# Minibinder variants against bacterial tRNA-specific adenosine deaminase

The target is bacterial tRNA-specific adenosine deaminase.

Target sequence: MEDDKLLFYMQIALKEAKKALEKEEVPIGAVIVDPEGNIIGRGHNLKETTKDPTAHAEIIAIREASQKIGDWRLEGCTLFSTIEPCIMCCGAIIQARISKVYYGAPDPKFGAVESLYRIFDDERLNHRVQYQGGILQEECAQLLKDFFKALRNQ

Starting binder: DKGAVKRIMDIAALIYQKAEDGKDLKLLRALIAMLKKHARYETVRDVLDVTKDLYDEIKAEKEAAGQ

Folding the sequences together gives this model.
């Protein structure tokens, strides 16, 4: 029951990721959900479009959510990302006081939740983020594989 | 109403999974109709879009298979 809802929110994050694909961006998407189940923020990768190295899906979703509620604090909110957050995005998630993160595919090159680091597990931090990866992992990973395959023209 | 989106999401998730497992276009049409009744909620509109995408995918698969 709760797991079925996780699939829906990750599917919506995947639709955001596909918007990045239409812009020839790496297809990564994110959504932020409030405690009542409403999506209050969404974003997709825009690094090339905006010429901004910080324009990750998670950062854009956090900015939209904060503007919608009129607060930098996103306490009680849940973030869904199609890929494991990198070190920058984990920092933003902690600063936003986001309570829980679900992600799709692991990122062995840049992932900071379980791959390169375990940032959310560091007890020295003044905020604890719960997390779980693997939500629609195969679909999330396949979208990235297809994108990079198309770039190779093979 | 507080909690309306949560209740709609609970019901929709169960129906969606059953329809996906059974490749059931009729059940997906019923789900789409139910979601349209609640389309005043932005999140429900997102779920409606996801549900329509599944419908289109299954329909294309069945047409490719000659069904």
């Amino acid at each position: 029951m709760e797991d079925d809802k996780l699939l829906f929110y990750m599917q919506i994050a995947l639709k955001e990721a596909k918007k990045a694909l239409e812009k020839e961006e790496v297809p990564i998407g994110a959504v932020i959900v409030d405690p009542e189940g409403n999506i209050i923020g969404r974003g997709h990768n825009l690094k090339e479009t905006t010429k901004d190295p910080t324009a990750h899906a998670e950062i854009i979703a956090i900015r939209e959510a904060s503007q919608k509620i009129g607060d930098w604090r996103l306490e009680g909110c849940t973030l869904f990302s199609t890929i494991e957050p990198c070190i920058m995005c984990c920092g933003a998630i902690i600063q936003a006081r986001i309570s829980k993160v679900y992600y799709g595919a692991p990122d062995p090159k840049f992932g900071a939740v379980e791959s390169l680091y375990r940032i959310f597990d560091d007890e020295r931090l003044n905020h604890r983020v719960q997390y779980q990866g693997g939500i629609l992992q195969e679909e999330c990973a396949q979208l990235l594989k297809d994108f990079f395959k198309a770039l190779r023209n093979q | 109403d507080k909690g309306a989106v949560k209740r709609i999401m609970d019901i929709a998730a169960l129906i969606y999974q059953k329809a996906e497992d059974g490749k059931d276009l009729k059940l997906l049409r019923a789900l789409i109709a139910m979601l349209k009744k609640h389309a005043r909620y932005e999140t429900v509109r997102d779920v409606l879009d996801v549900t329509k995408d599944l419908y289109d995918e299954i329909k294309a698969e069945k047409e490719a298979a000659g069904q």

Every structure and binding outcome described here comes from prediction, and none from measurement.

## L14→P

Replacing L14 with proline in the binder's first helix has a positive predicted effect. The leucine only grazes target D4, and so does the proline, while binder D10 loses its packing against target K5. These contacts do not explain the gain. Proline usually strains or bends a helix and might change how this one lies on the target, but that is only an inference. The variant becomes the reference, the design on which further mutations are made and judged.

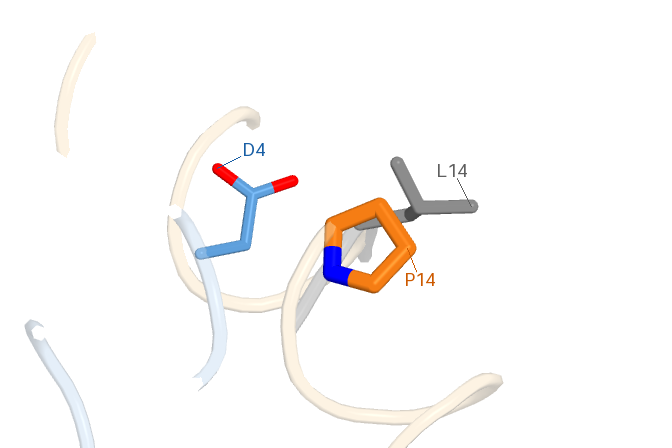
Binder L14→P beside target D4, with the old side chain in gray, the new one in orange and the target in blue. Throughout, dashed lines are the polar contacts of just the one model drawn; a bond that most other predictions lack is treated as absent in the text.

## V5→L

The mutation V5→L, early in the binder's first helix, is strongly disfavored by the calculation. In the reference, valine rests against G37 in a target loop; with leucine, the binder cannot be placed reliably. Glycine has no side chain, so its partner lies close to the target backbone, where there may be no room for an extra carbon. V5 stays.

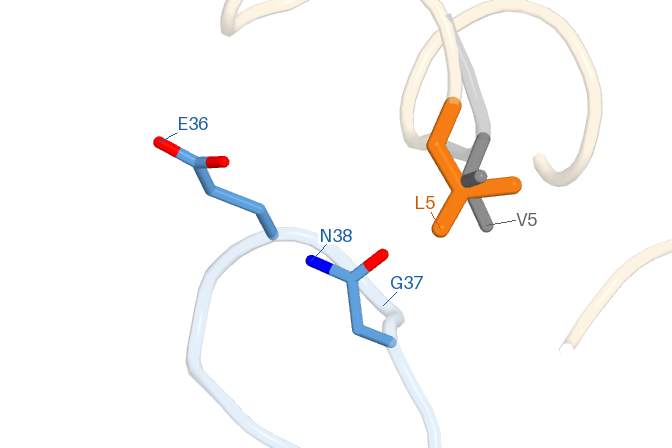
Binder V5→L with target E36, G37 and N38.

## E42→I

Computed binding goes down sharply when E42, in the binder's third helix, becomes isoleucine. The glutamate forms salt bridges with target R42 and K68, whereas the variant has no dependable modelled position. A hydrocarbon side chain can pair with neither positive charge, which suggests that the bridges help locate the binder. The reference keeps E42.

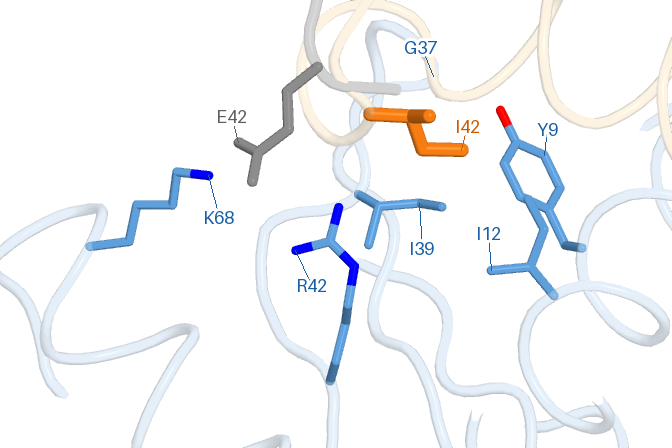
Binder E42→I, laid onto the reference pose, with target Y9, I12, G37, I39, R42 and K68.

## A12→F

Putting phenylalanine in place of A12 in the binder's first helix is predicted to be very damaging. Alanine lies against target F8, and after the mutation the arrangement of the two chains is uncertain. Two aromatic rings can pack well when they have space, but a gap that fits a methyl group probably cannot take a ring. The mutation is dropped.

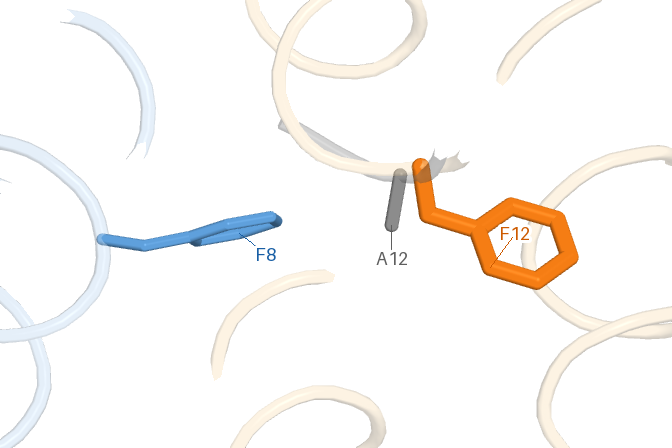
Binder A12→F next to target F8.

## Y16→Q

The predicted effect of Y16→Q, one turn further along the same binder helix, is negative. Tyrosine sits against target F8. Glutamine keeps that contact and adds a hydrogen bond to target Q11, yet still falls behind. A plausible reading is that a flexible amide covers F8 less well than a broad ring, and that a hydrogen bond competing with water repays little of the loss. Y16 is retained.

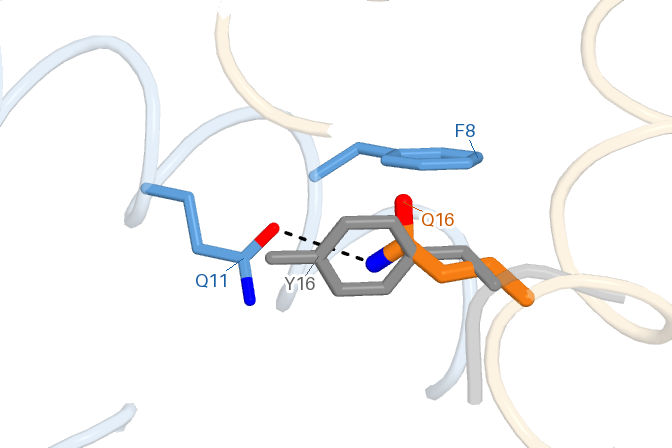
Binder Y16→Q with target F8 and Q11.

## V5→R

With arginine replacing binder V5, computed binding falls steeply. The valine's close fit against target G37 gives way to a complex too uncertain to read. Arginine might seem a partner for nearby target E36, but the calculation shows no benefit. Leucine and arginine differ greatly in chemistry and both reach further than valine, so size is the likeliest shared problem. The reference is unchanged.

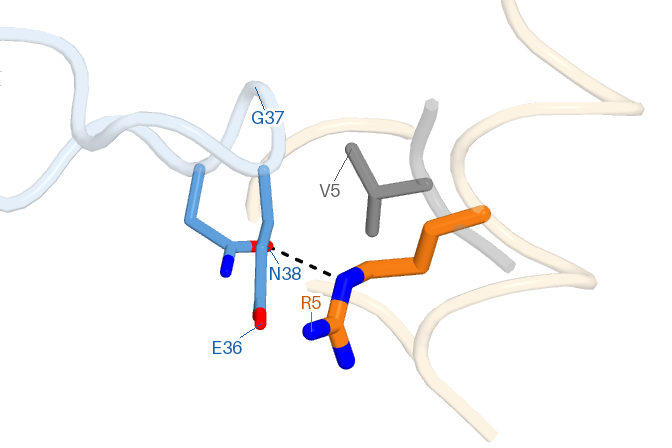
Binder V5→R beside target E36, G37 and N38.

## Y16→L

The calculation strongly disfavors leucine in place of binder Y16. Both side chains touch target F8, so the contacts alone do not account for so large a drop. Leucine is hydrophobic but lacks the flat face, reach and hydroxyl of tyrosine, suggesting that this position needs more than a nonpolar surface. Tyrosine stays.

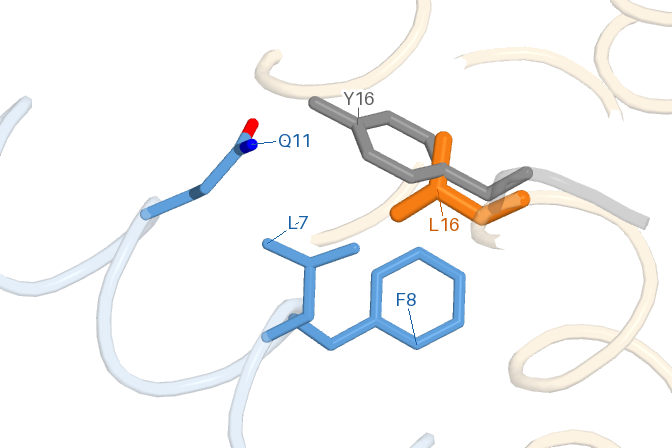
Binder Y16→L with target L7, F8 and Q11.

## T43→N

In the binder's third helix, T43→N has a large negative predicted effect. Threonine nestles against target N38 and I39 and makes a hydrogen bond to the I39 backbone. The asparagine variant yields no trustworthy placement. Although asparagine can also form hydrogen bonds, its polar atoms lie further out and it has no methyl group, so it probably cannot bond and pack in the same geometry. T43 is kept.

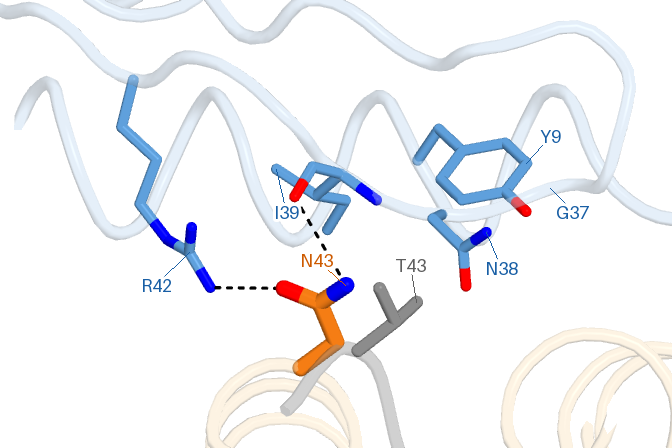
Binder T43→N with target Y9, G37, N38, I39 and R42.

## Y16→W

Enlarging binder Y16 to tryptophan is disfavored by the calculation. The new ring meets target F8 as the old one does, and no change of partner explains the decline. Aromatic character alone appears insufficient. With glutamine, leucine and tryptophan all behind it, tyrosine seems to offer a shape that particularly suits this spot, and it remains in the reference.

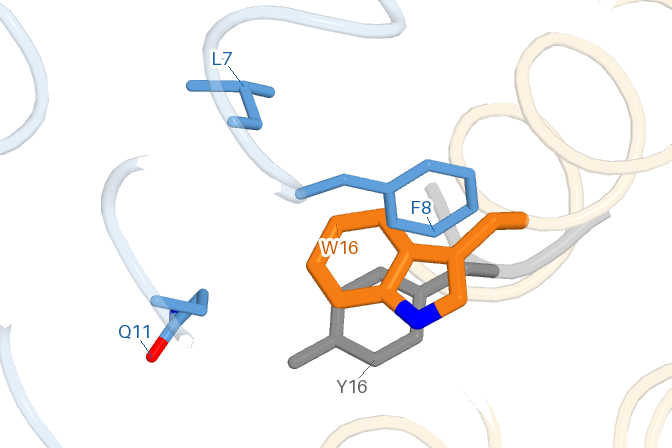
Binder Y16→W near target L7, F8 and Q11.

## E20→K

Computed binding goes up with E20→K, a charge reversal late in the binder's first helix. The glutamate has no consistent partner on the target, while the lysine forms a salt bridge with target E139. The gain likely comes from putting a long, positive side chain within reach of that acid, and perhaps from removing a like charge nearby. This variant, carrying P14 and K20, is the new reference.

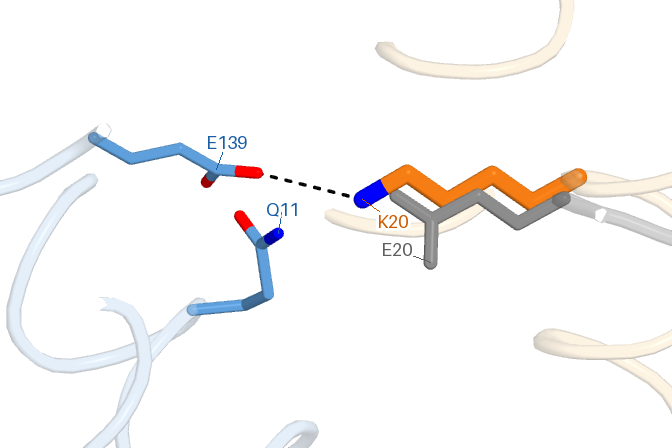
Binder E20→K with target Q11 and E139.

## P14→A

Changing binder P14 to alanine has a negative predicted effect. In the current reference the proline rests against target M1, whereas alanine makes only a glancing contact with target D4. Alanine is ordinarily much better at forming helices, yet proline now ranks above both it and leucine. The M1 contact may contribute, but it was not seen when proline first came in, so an effect on backbone shape remains plausible. P14 is carried forward.

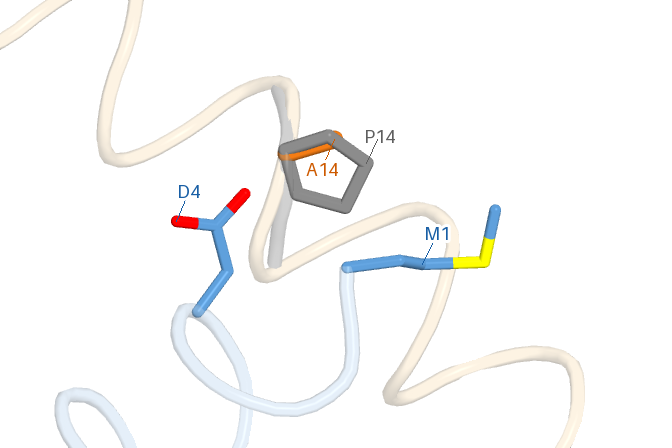
Binder P14→A beside target M1 and D4.

## Y16→L again

Made on the reference that contains K20, the binder mutation Y16→L is predicted to be damaging, though less severely than before. Leucine again preserves the contact with target F8, but the salt bridge between binder K20 and target E139 disappears. Binder positions 16 and 20 are a helical turn apart, so tyrosine may help orient the lysine. That cannot be the whole reason, since leucine also lost before K20 was present. Y16 stays.

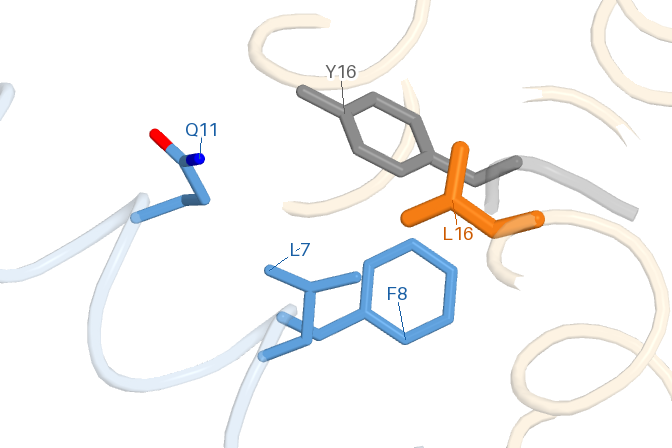
Binder Y16→L shown with target L7, F8 and Q11.

## Q17→F

Phenylalanine in place of Q17, in the binder's first helix, is predicted to be advantageous. Glutamine touches only target D4; the ring keeps that contact and extends to target L7 and F8. These residues lie together on one face of a target helix, and fuller engagement of this patch, here by covering its nonpolar side chains, probably accounts for the gain. F17 joins P14 and K20 in the reference.

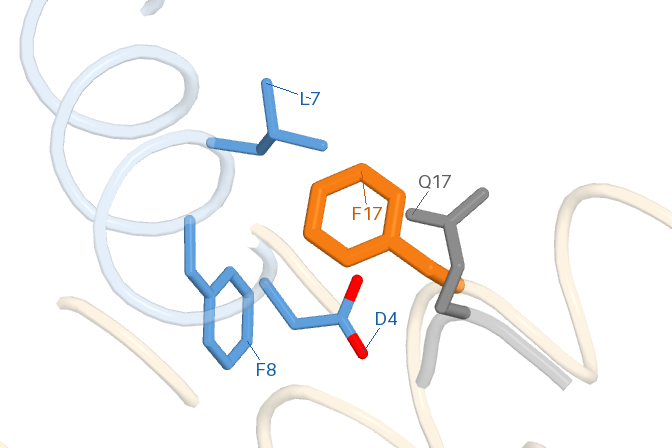
Binder Q17→F with target D4, L7 and F8.

## D49→Q

The mutation D49→Q in the binder's third helix is predicted to be tolerated, with essentially no change in rank. Aspartate and glutamine both lie against target K15, and neither forms a salt bridge with it. The negative charge therefore seems dispensable here, perhaps because binder D53 is placed to pair with that lysine. The reference keeps D49.

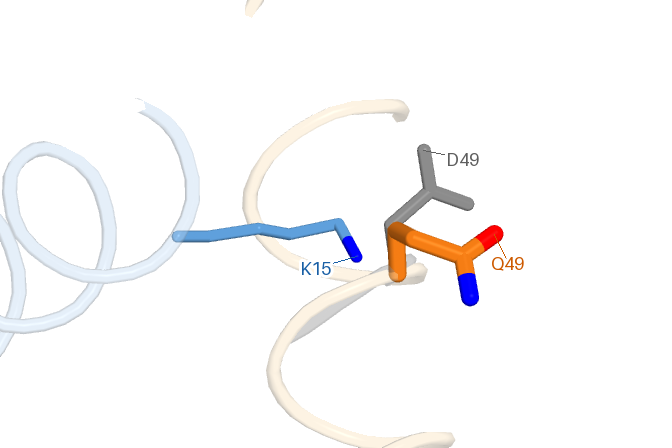
Binder D49→Q next to target K15.

## A13→Y

Computed binding drops a long way when A13 in the binder's first helix becomes tyrosine. Alanine fits among target D4, K5 and F8. Tyrosine retains D4 and F8 but loses K5. Binder D10 also stops packing against target K5, and binder K6 comes close to that lysine, bringing two positive charges together. The bulky ring apparently shifts the neighboring interface into a poorer arrangement. A13 is retained.

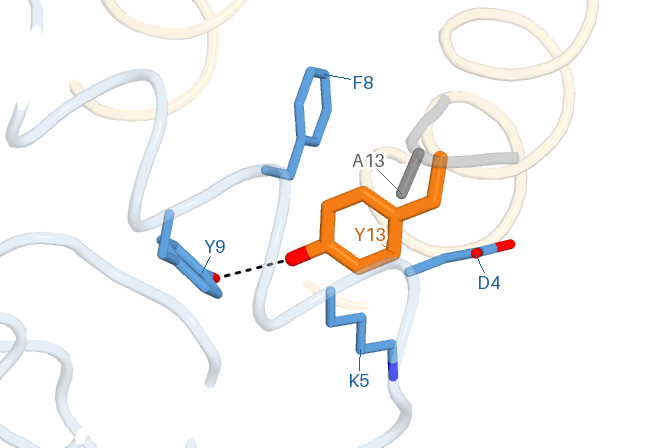
Binder A13→Y with target D4, K5, F8 and Y9.

## F17→G

Removing the binder's ring with F17→G is heavily disfavored by the calculation. Glycine holds none of the contacts with target D4, L7 and F8. The losses also spread: packing disappears between binder M9 and target Y9, binder D10 and target K5, and binder E42 and target R42. A side chain here may help seat the whole binder, and glycine may also loosen the helix. The reference keeps F17.

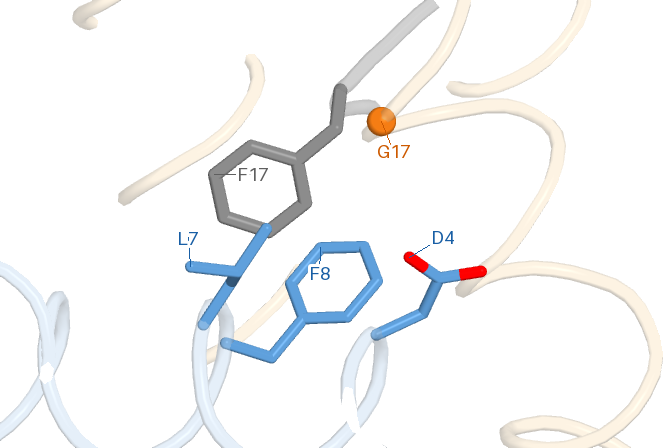
Binder F17→G beside target D4, L7 and F8.

## V47→G

Removing the side chain of V47 in the binder's third helix, by V47→G, is favored by the calculation. Valine presses against target F8, while glycine only brushes target F8 and I12. Elsewhere, binder V50 gains packing against target F8, and binder P14 against target D4. The valine may have held the surfaces slightly apart, so that its removal lets other residues settle closer, despite glycine's usual cost to a helix. The G47 variant becomes the reference.

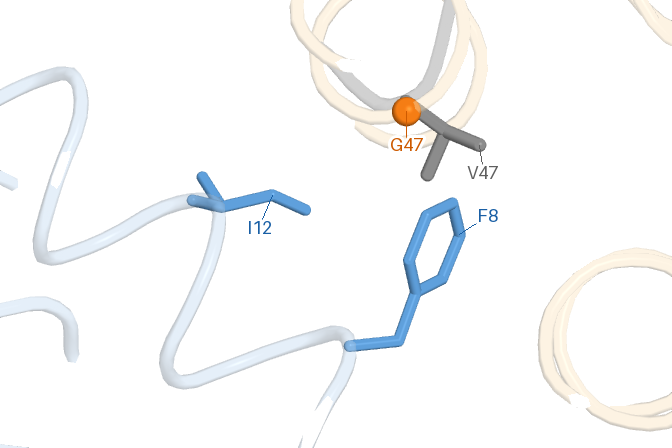
Binder V47→G with target F8 and I12.

## F17→N

On this reference, the binder mutation F17→N leaves computed binding about level. The ring's packing against target D4, L7 and F8 is replaced by hydrogen bonds to the D4 side chain and backbone, along with a contact to L7. Binder A12 also gains contact with target F8, and binder K20 a hydrogen bond to target Q11. These interactions seem to make up for the lost ring. Glycine fared much worse here, although it was tested with V47 still present. F17 stays.

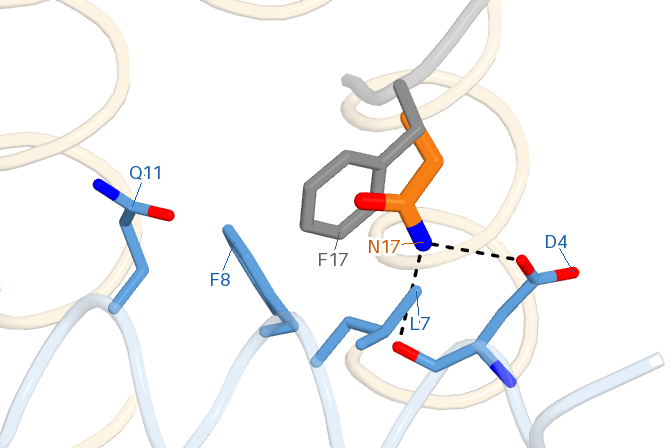
Binder F17→N with target D4, L7, F8 and Q11.

## The design with L14→P, Q17→F, E20→K and V47→G

The best design overall carries these four mutations. Its predicted binding is far better than that of the starting binder, and its interface is modelled with confidence.

Final binder: DKGAVKRIMDIAAPIYFKAKDGKDLKLLRALIAMLKKHARYETVRDGLDVTKDLYDEIKAEKEAAGQ

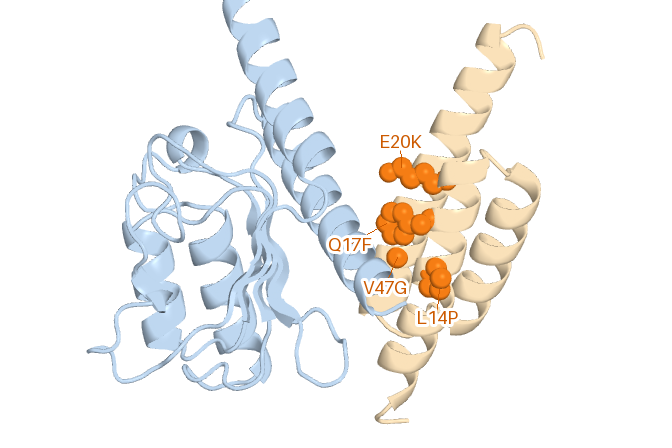
The whole final complex, with the target in pale blue, the binder in pale orange and the side chains that differ from the start as orange spheres.

## What this target wants from a binder

The predictions favor two binder helices fitted closely around target F8. On the first, they prefer small alanines to aromatic rings at positions 12 and 13, and tyrosine to glutamine, leucine or tryptophan at 16. Position 17 does best with a side chain that engages target D4 and L7, through either phenylalanine's packing or asparagine's mix of packing and hydrogen bonds. Lysine is favored at 20, within reach of target E139. Proline is favored at 14 for unclear reasons, so that preference may not transfer to another scaffold.

On the binder's third helix, the calculation favors glutamate at 42 to pair with target R42 and K68, threonine at 43 to bond to the backbone of target I39, and glycine over valine at 47. Facing the target loop around G37 and N38, binder position 5 does best with compact valine.

Other binder residues contribute modelled contacts but are untested by mutation. M9 and V50 supply nonpolar packing around target F8, while D10, D46 and D53 form salt bridges with target K5, R42 and K15, respectively. Binder position 49 accepts either aspartate or glutamine.

The predictions argue most strongly against added bulk at binder positions 5, 12 and 13, leucine at 16, glycine at 17, and giving up the charge of E42 or the geometry of T43.